The target is a bacterial cyclophilin-like domain-containing protein: MQIKIGQQIFEAKLADTEAAQQLTELLPLTLEMQDHLRNEKFAELPQNLTAYDQAVGSIQTGDILLWQGNTLVIFYERFDTPYRYTNIGKIHNVSGLKEALGKGSIKVSFEN

The starting antibody Fv, numbered sequentially along each chain: VH: QVQLVQSGAEVKKPGASVKVSCKASGYTDDYYSLHWVRQAPGQGLEWMGRIIPFYDLTKYAPRLQDRVTMTRDTSTSTVYMELSSLRSEDTAVYYCARWDFDENTTYWGQGTTVTVSS VL: DVVMTQSPLSLPVTLGQPASISCKSSQSLVRSNGNNFLHWFQQRPGQSPRRLIYKASNRDSGVPDRFSGSGSGTDFTLKISRVEAEDVGVYYCMQNFQTRYTFGQGTRLEIK

All structures and outcomes here come from computed predictions, not from measurements of binding.

## Round 1

Q: With heavy-chain lysine 59 to tyrosine and light-chain lysine 55 to methionine, is predicted binding stronger or weaker than at the start?

A: Weaker, so the start remains the running best. Heavy-chain Tyr59 rests against target Glu44 but loses lysine's salt bridge to it, the likely cost. Light-chain position 55 makes no lasting contact either way.

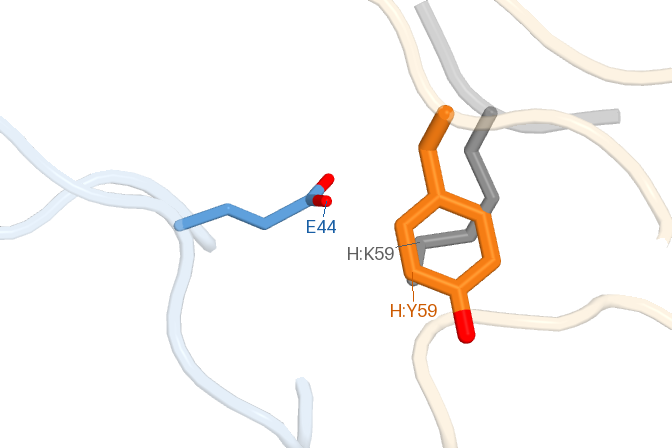
Heavy-chain lysine 59 (gray) to tyrosine (orange) is shown beside target Glu44 (blue). Here and below, any dashes link polar atoms that lie close in one sampled model; some don't hold up in repeat predictions, and the text doesn't count them.

## Round 2

Q: Do heavy-chain tyrosine 31 to glutamate and aspartate 102 to asparagine make a poorer predicted binder?

A: No, a better one, and both carry forward. Heavy-chain Glu31 keeps most of tyrosine's packing and forms a salt bridge with target Arg84. Heavy-chain Asn102 gives up its own bridge to Arg84 but removes a negative charge near target Asp53. Either mutation could help.

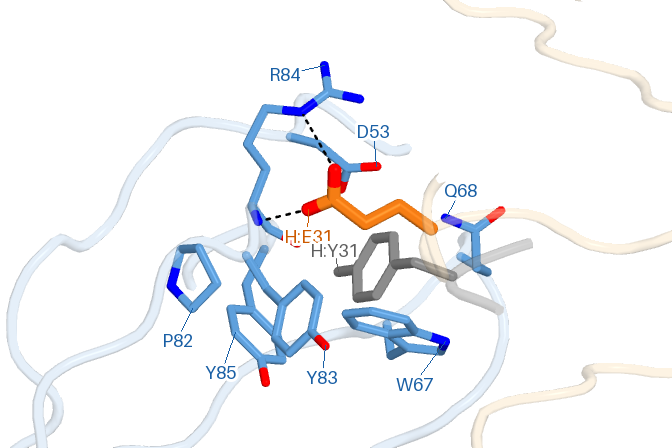
Heavy-chain tyrosine 31 to glutamate appears with target Trp67, Tyr83 and Arg84.

## Round 3

Q: How do heavy-chain phenylalanine 54 to tyrosine and light-chain asparagine 33 to aspartate change predicted binding?

A: They boost it and join the running best. Heavy-chain Tyr54 retains the aromatic packing and adds a hydrogen bond to target His36. Light-chain Asp33 trades a hydrogen bond to target Glu18 for bonds to Gln22 and Thr50, despite Glu18's like charge nearby. Neither mutation is tested alone.

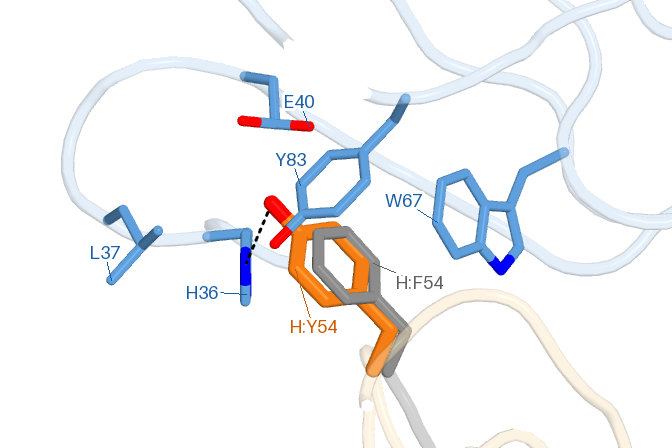
Heavy-chain phenylalanine 54 to tyrosine appears with target His36, Trp67 and Tyr83.

## Round 4

Q: Do heavy-chain tyrosine 55 to valine and light-chain phenylalanine 37 to asparagine give a stronger or weaker predicted binder?

A: A far weaker one. In the running best, heavy-chain Tyr55 nestles among target His36, Phe42 and Trp67, and light-chain Phe37 lies against target Asn48 and Leu49. Losing both rings probably strips packing, but the variant cannot be placed reliably.

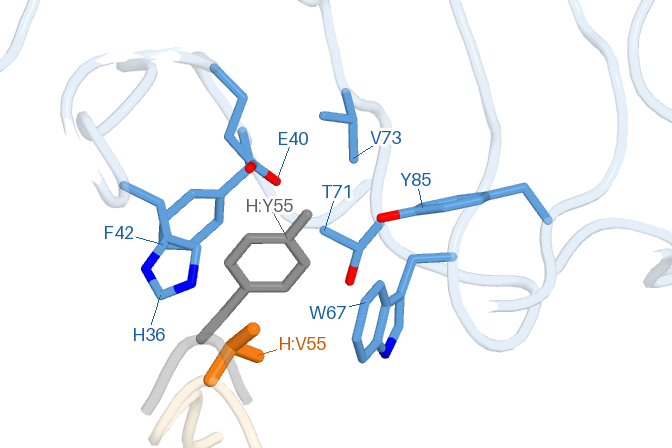
Heavy-chain tyrosine 55 to valine appears with target His36, Phe42 and Trp67.

## Round 5

Q: With heavy-chain tyrosine 55 to threonine and light-chain aspartate 33 to leucine, is predicted binding poorer?

A: Yes, far poorer. No trustworthy complex emerges, so the new contacts are unknown. Threonine is probably too short to reach target Glu40 as tyrosine does, and leucine cannot supply aspartate's hydrogen bonds.

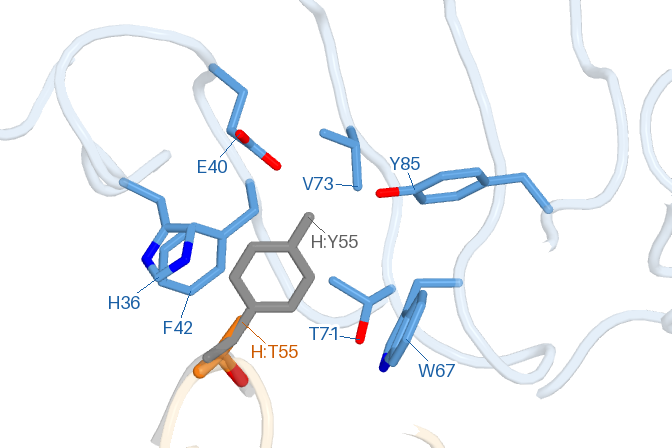
Heavy-chain tyrosine 55 to threonine appears with target Glu40, Phe42 and Trp67.

## Round 6

Q: What do heavy-chain glutamate 31 to tyrosine and serine 33 to alanine do to predicted binding?

A: They leave it about as is, and neither is kept. Heavy-chain Tyr31 loses the salt bridge to target Arg84 but adds packing and a hydrogen bond to target Asp53, plausibly an even trade. Heavy-chain position 33 only grazes target Gln68 either way.

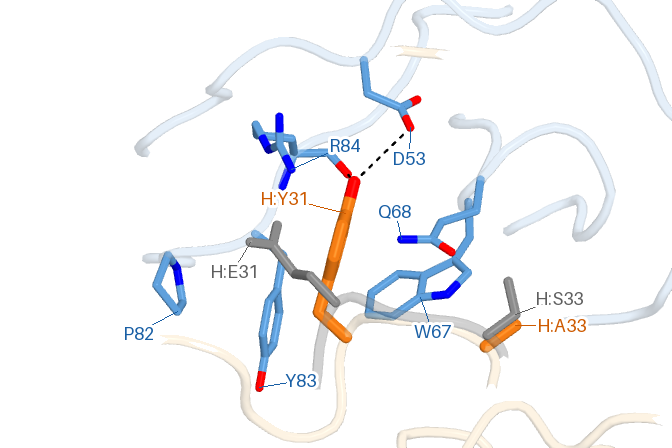
Heavy-chain glutamate 31 to tyrosine and serine 33 to alanine appear with target Asp53, Gln68 and Arg84.

## Round 7

Q: Which describes the variant with heavy-chain glutamate 31 to serine and glutamate 103 to lysine: a stronger or weaker predicted binder?

A: A weaker one. Both salt bridges to target Arg84 vanish. Heavy-chain Ser31 holds only a backbone hydrogen bond to target Gln68, and heavy-chain Lys103 finds no stable partner, suggesting this patch prefers acidic neighbors.

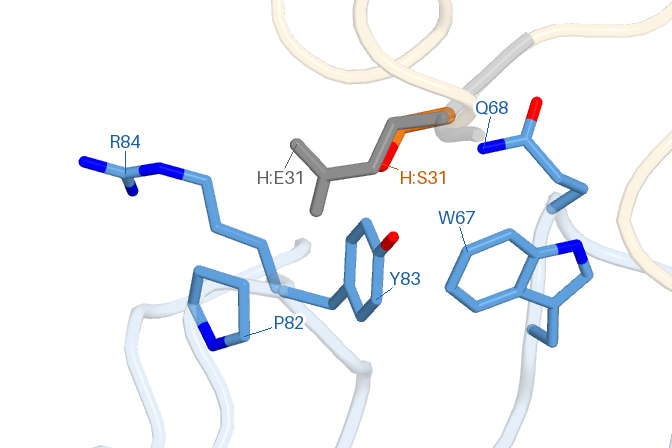
Heavy-chain glutamate 31 to serine appears with target Gln68 and Arg84.

## Round 8

Q: Do heavy-chain asparagine 102 to aspartate and light-chain threonine 99 to alanine make a poorer predicted binder?

A: Yes, a poorer one. Heavy-chain Asp102 pairs with target Arg84 in place of heavy-chain Glu103, but sits against acidic target Asp53, perhaps unfavorably. Light-chain Ala99 loses threonine's packing against target Glu44 and Gln47.

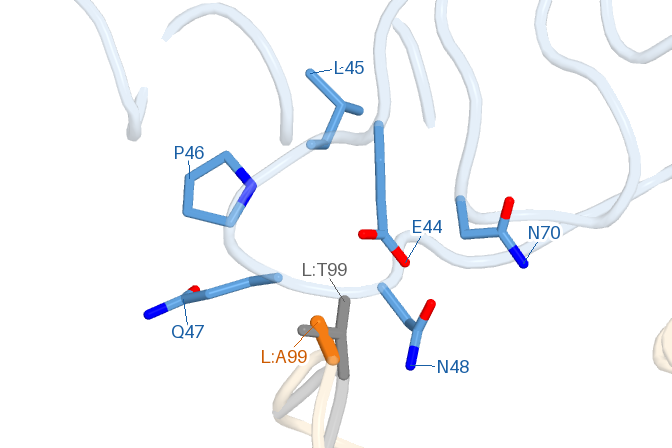
Light-chain threonine 99 to alanine appears with target Glu44 and Gln47.

## Round 9

Q: How do heavy-chain tyrosine 55 to methionine and light-chain phenylalanine 37 to proline change predicted binding?

A: They erode it severely. Heavy-chain Met55 still meets target His36, Phe42 and Trp67, but loses Thr71, Val73 and the hydrogen bond to Glu40. Light-chain Pro37 lets go of target Asn48 and Leu49. Both losses may matter.

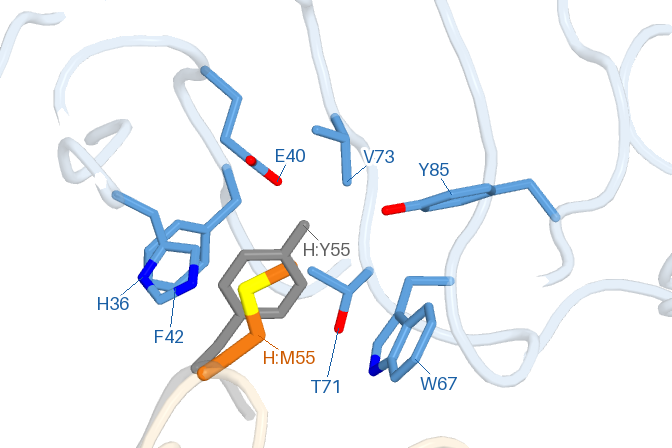
Heavy-chain tyrosine 55 to methionine appears with target Glu40, Phe42 and Trp67.

## Round 10

Q: With heavy-chain glutamate 31 to glutamine and light-chain phenylalanine 37 to aspartate, is predicted binding stronger or weaker?

A: Weaker. Heavy-chain Gln31 still lies against target Arg84 but lacks the charge for a salt bridge. Light-chain Asp37 loses the ring's packing, and light-chain Arg31 releases target Gln22 and Gln47, so either chain could be responsible.

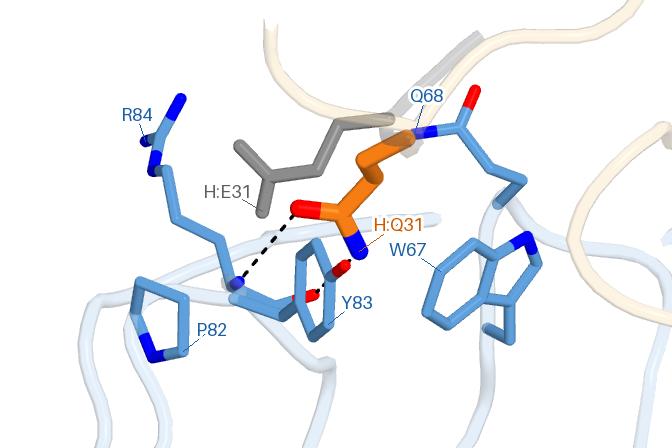
Heavy-chain glutamate 31 to glutamine appears with target Trp67, Tyr83 and Arg84.

## Round 11

Q: Do heavy-chain leucine 57 to lysine and light-chain phenylalanine 37 to tyrosine make a poorer predicted binder?

A: Yes, a far poorer one. Heavy-chain Lys57 hydrogen-bonds to target Gln34 but leaves Thr71. Light-chain Tyr37 hydrogen-bonds to target Thr50 but leaves Asn48 and Leu49. The new polar contacts apparently cannot replace the packing.

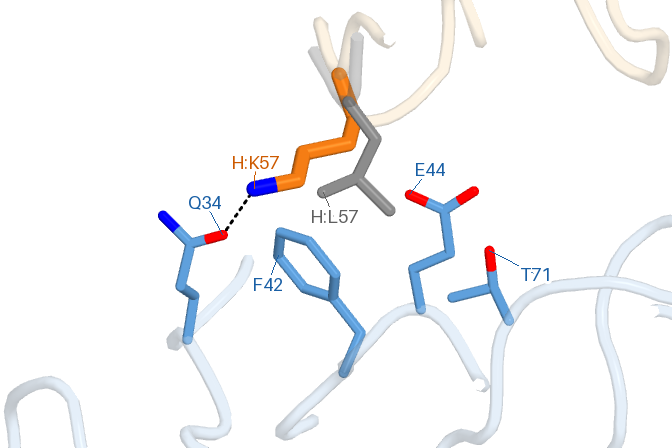
Heavy-chain leucine 57 to lysine appears with target Gln34, Phe42 and Thr71.

## Round 12

Q: What do heavy-chain asparagine 102 to aspartate and light-chain asparagine 35 to valine do to predicted binding?

A: They erode it. Heavy-chain Asp102 brings negative charge near target Asp53, and heavy-chain Glu103 again loses target Arg84. Light-chain position 35 only brushes the target before and after, making aspartate the likelier cause.

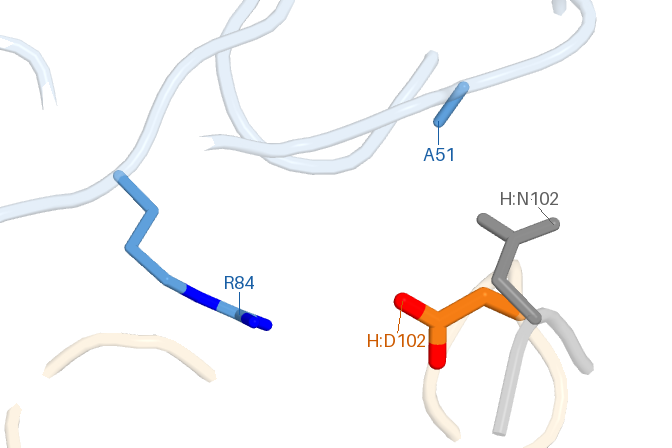
Heavy-chain asparagine 102 to aspartate appears with target Ala51 and Arg84.

## Round 13

Q: Do heavy-chain tyrosine 55 to glycine and lysine 59 to tyrosine give a stronger or weaker predicted binder?

A: A far weaker one. Without a side chain, heavy-chain Gly55 scarcely reaches target His36 and Phe42, while heavy-chain Tyr59 forfeits the bridge to target Glu44. The drop exceeds Round 1's, which also involves Tyr59, suggesting the missing ring matters.

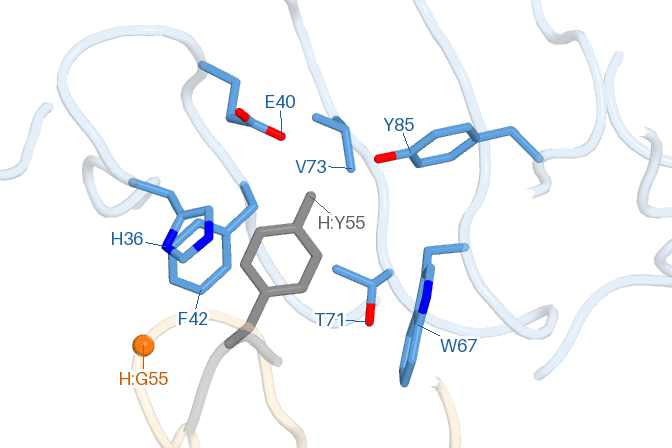
Heavy-chain tyrosine 55 to glycine appears with target His36, Phe42 and Trp67.

## Round 14

Q: With heavy-chain arginine 50 to lysine and light-chain threonine 99 to alanine, is predicted binding poorer?

A: No, it is roughly equivalent, and the running best stands. Heavy-chain Lys50 preserves the salt bridge to target Glu44. Light-chain Ala99 swaps packing for a backbone hydrogen bond to target Pro46. Its apparent tolerance here points to heavy-chain Asp102 as Round 8's problem.

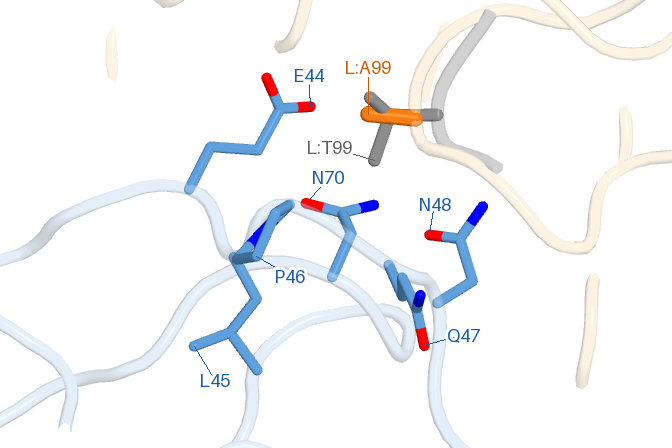
Light-chain threonine 99 to alanine appears with target Glu44, Pro46 and Gln47.

## Round 15

Q: How do light-chain arginine 31 to tyrosine and phenylalanine 97 to tryptophan change predicted binding?

A: They boost it, and both are kept. Light-chain Tyr31 retains hydrogen bonds to target Gln47 and Asn48 while its packing shifts from Gln47 to Glu25. Light-chain Trp97 repeats phenylalanine's contacts with target Gln47 and Asn48. Extra aromatic surface may help, though the contacts do not settle why.

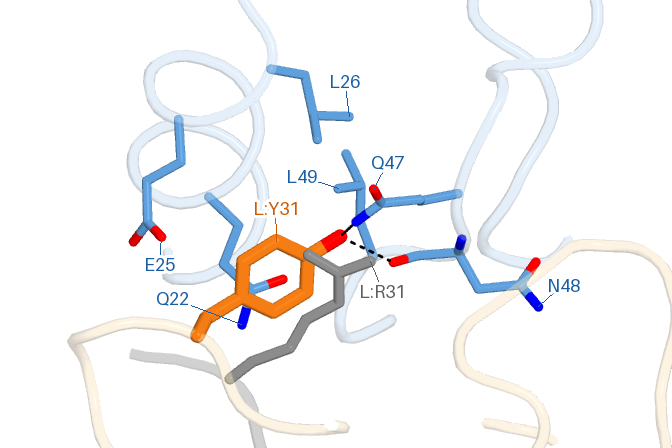
Light-chain arginine 31 to tyrosine appears with target Gln22, Glu25 and Gln47.

## What the target favors

The overall best combines Rounds 2, 3 and 15 and is predicted to bind far better than the start: VH: QVQLVQSGAEVKKPGASVKVSCKASGYTDDEYSLHWVRQAPGQGLEWMGRIIPYYDLTKYAPRLQDRVTMTRDTSTSTVYMELSSLRSEDTAVYYCARWDFNENTTYWGQGTTVTVSS VL: DVVMTQSPLSLPVTLGQPASISCKSSQSLVYSDGNNFLHWFQQRPGQSPRRLIYKASNRDSGVPDRFSGSGSGTDFTLKISRVEAEDVGVYYCMQNWQTRYTFGQGTRLEIK

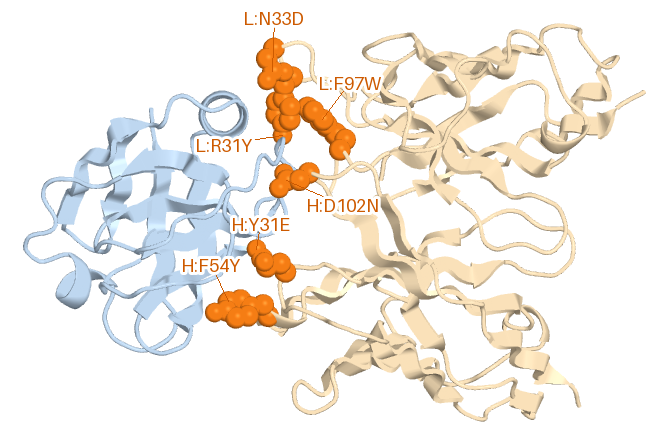
The final complex shows the target in pale blue, the binder in pale orange and mutated side chains as orange spheres.

Mutations come in pairs, so individual preferences are inferred. On the heavy chain, predictions favor tyrosines at 54 and 55, combining packing around target His36 and Trp67 with hydrogen bonds, and leucine at 57 against target Phe42. They favor positive charges at heavy-chain 50 and 59 for target Glu44, glutamate or tyrosine at heavy-chain 31 beside target Arg84, and neutral heavy-chain Asn102 near target Asp53.

On the light chain, they favor aromatic Tyr31, Phe37 and Trp97 along target Gln47 to Thr50, and a hydrogen-bonding residue at 33 for target Gln22.

They disfavor shrinking heavy-chain Tyr55, replacing light-chain Phe37 even with tyrosine, restoring heavy-chain Asp102, and surrendering salt bridges without compensating contacts.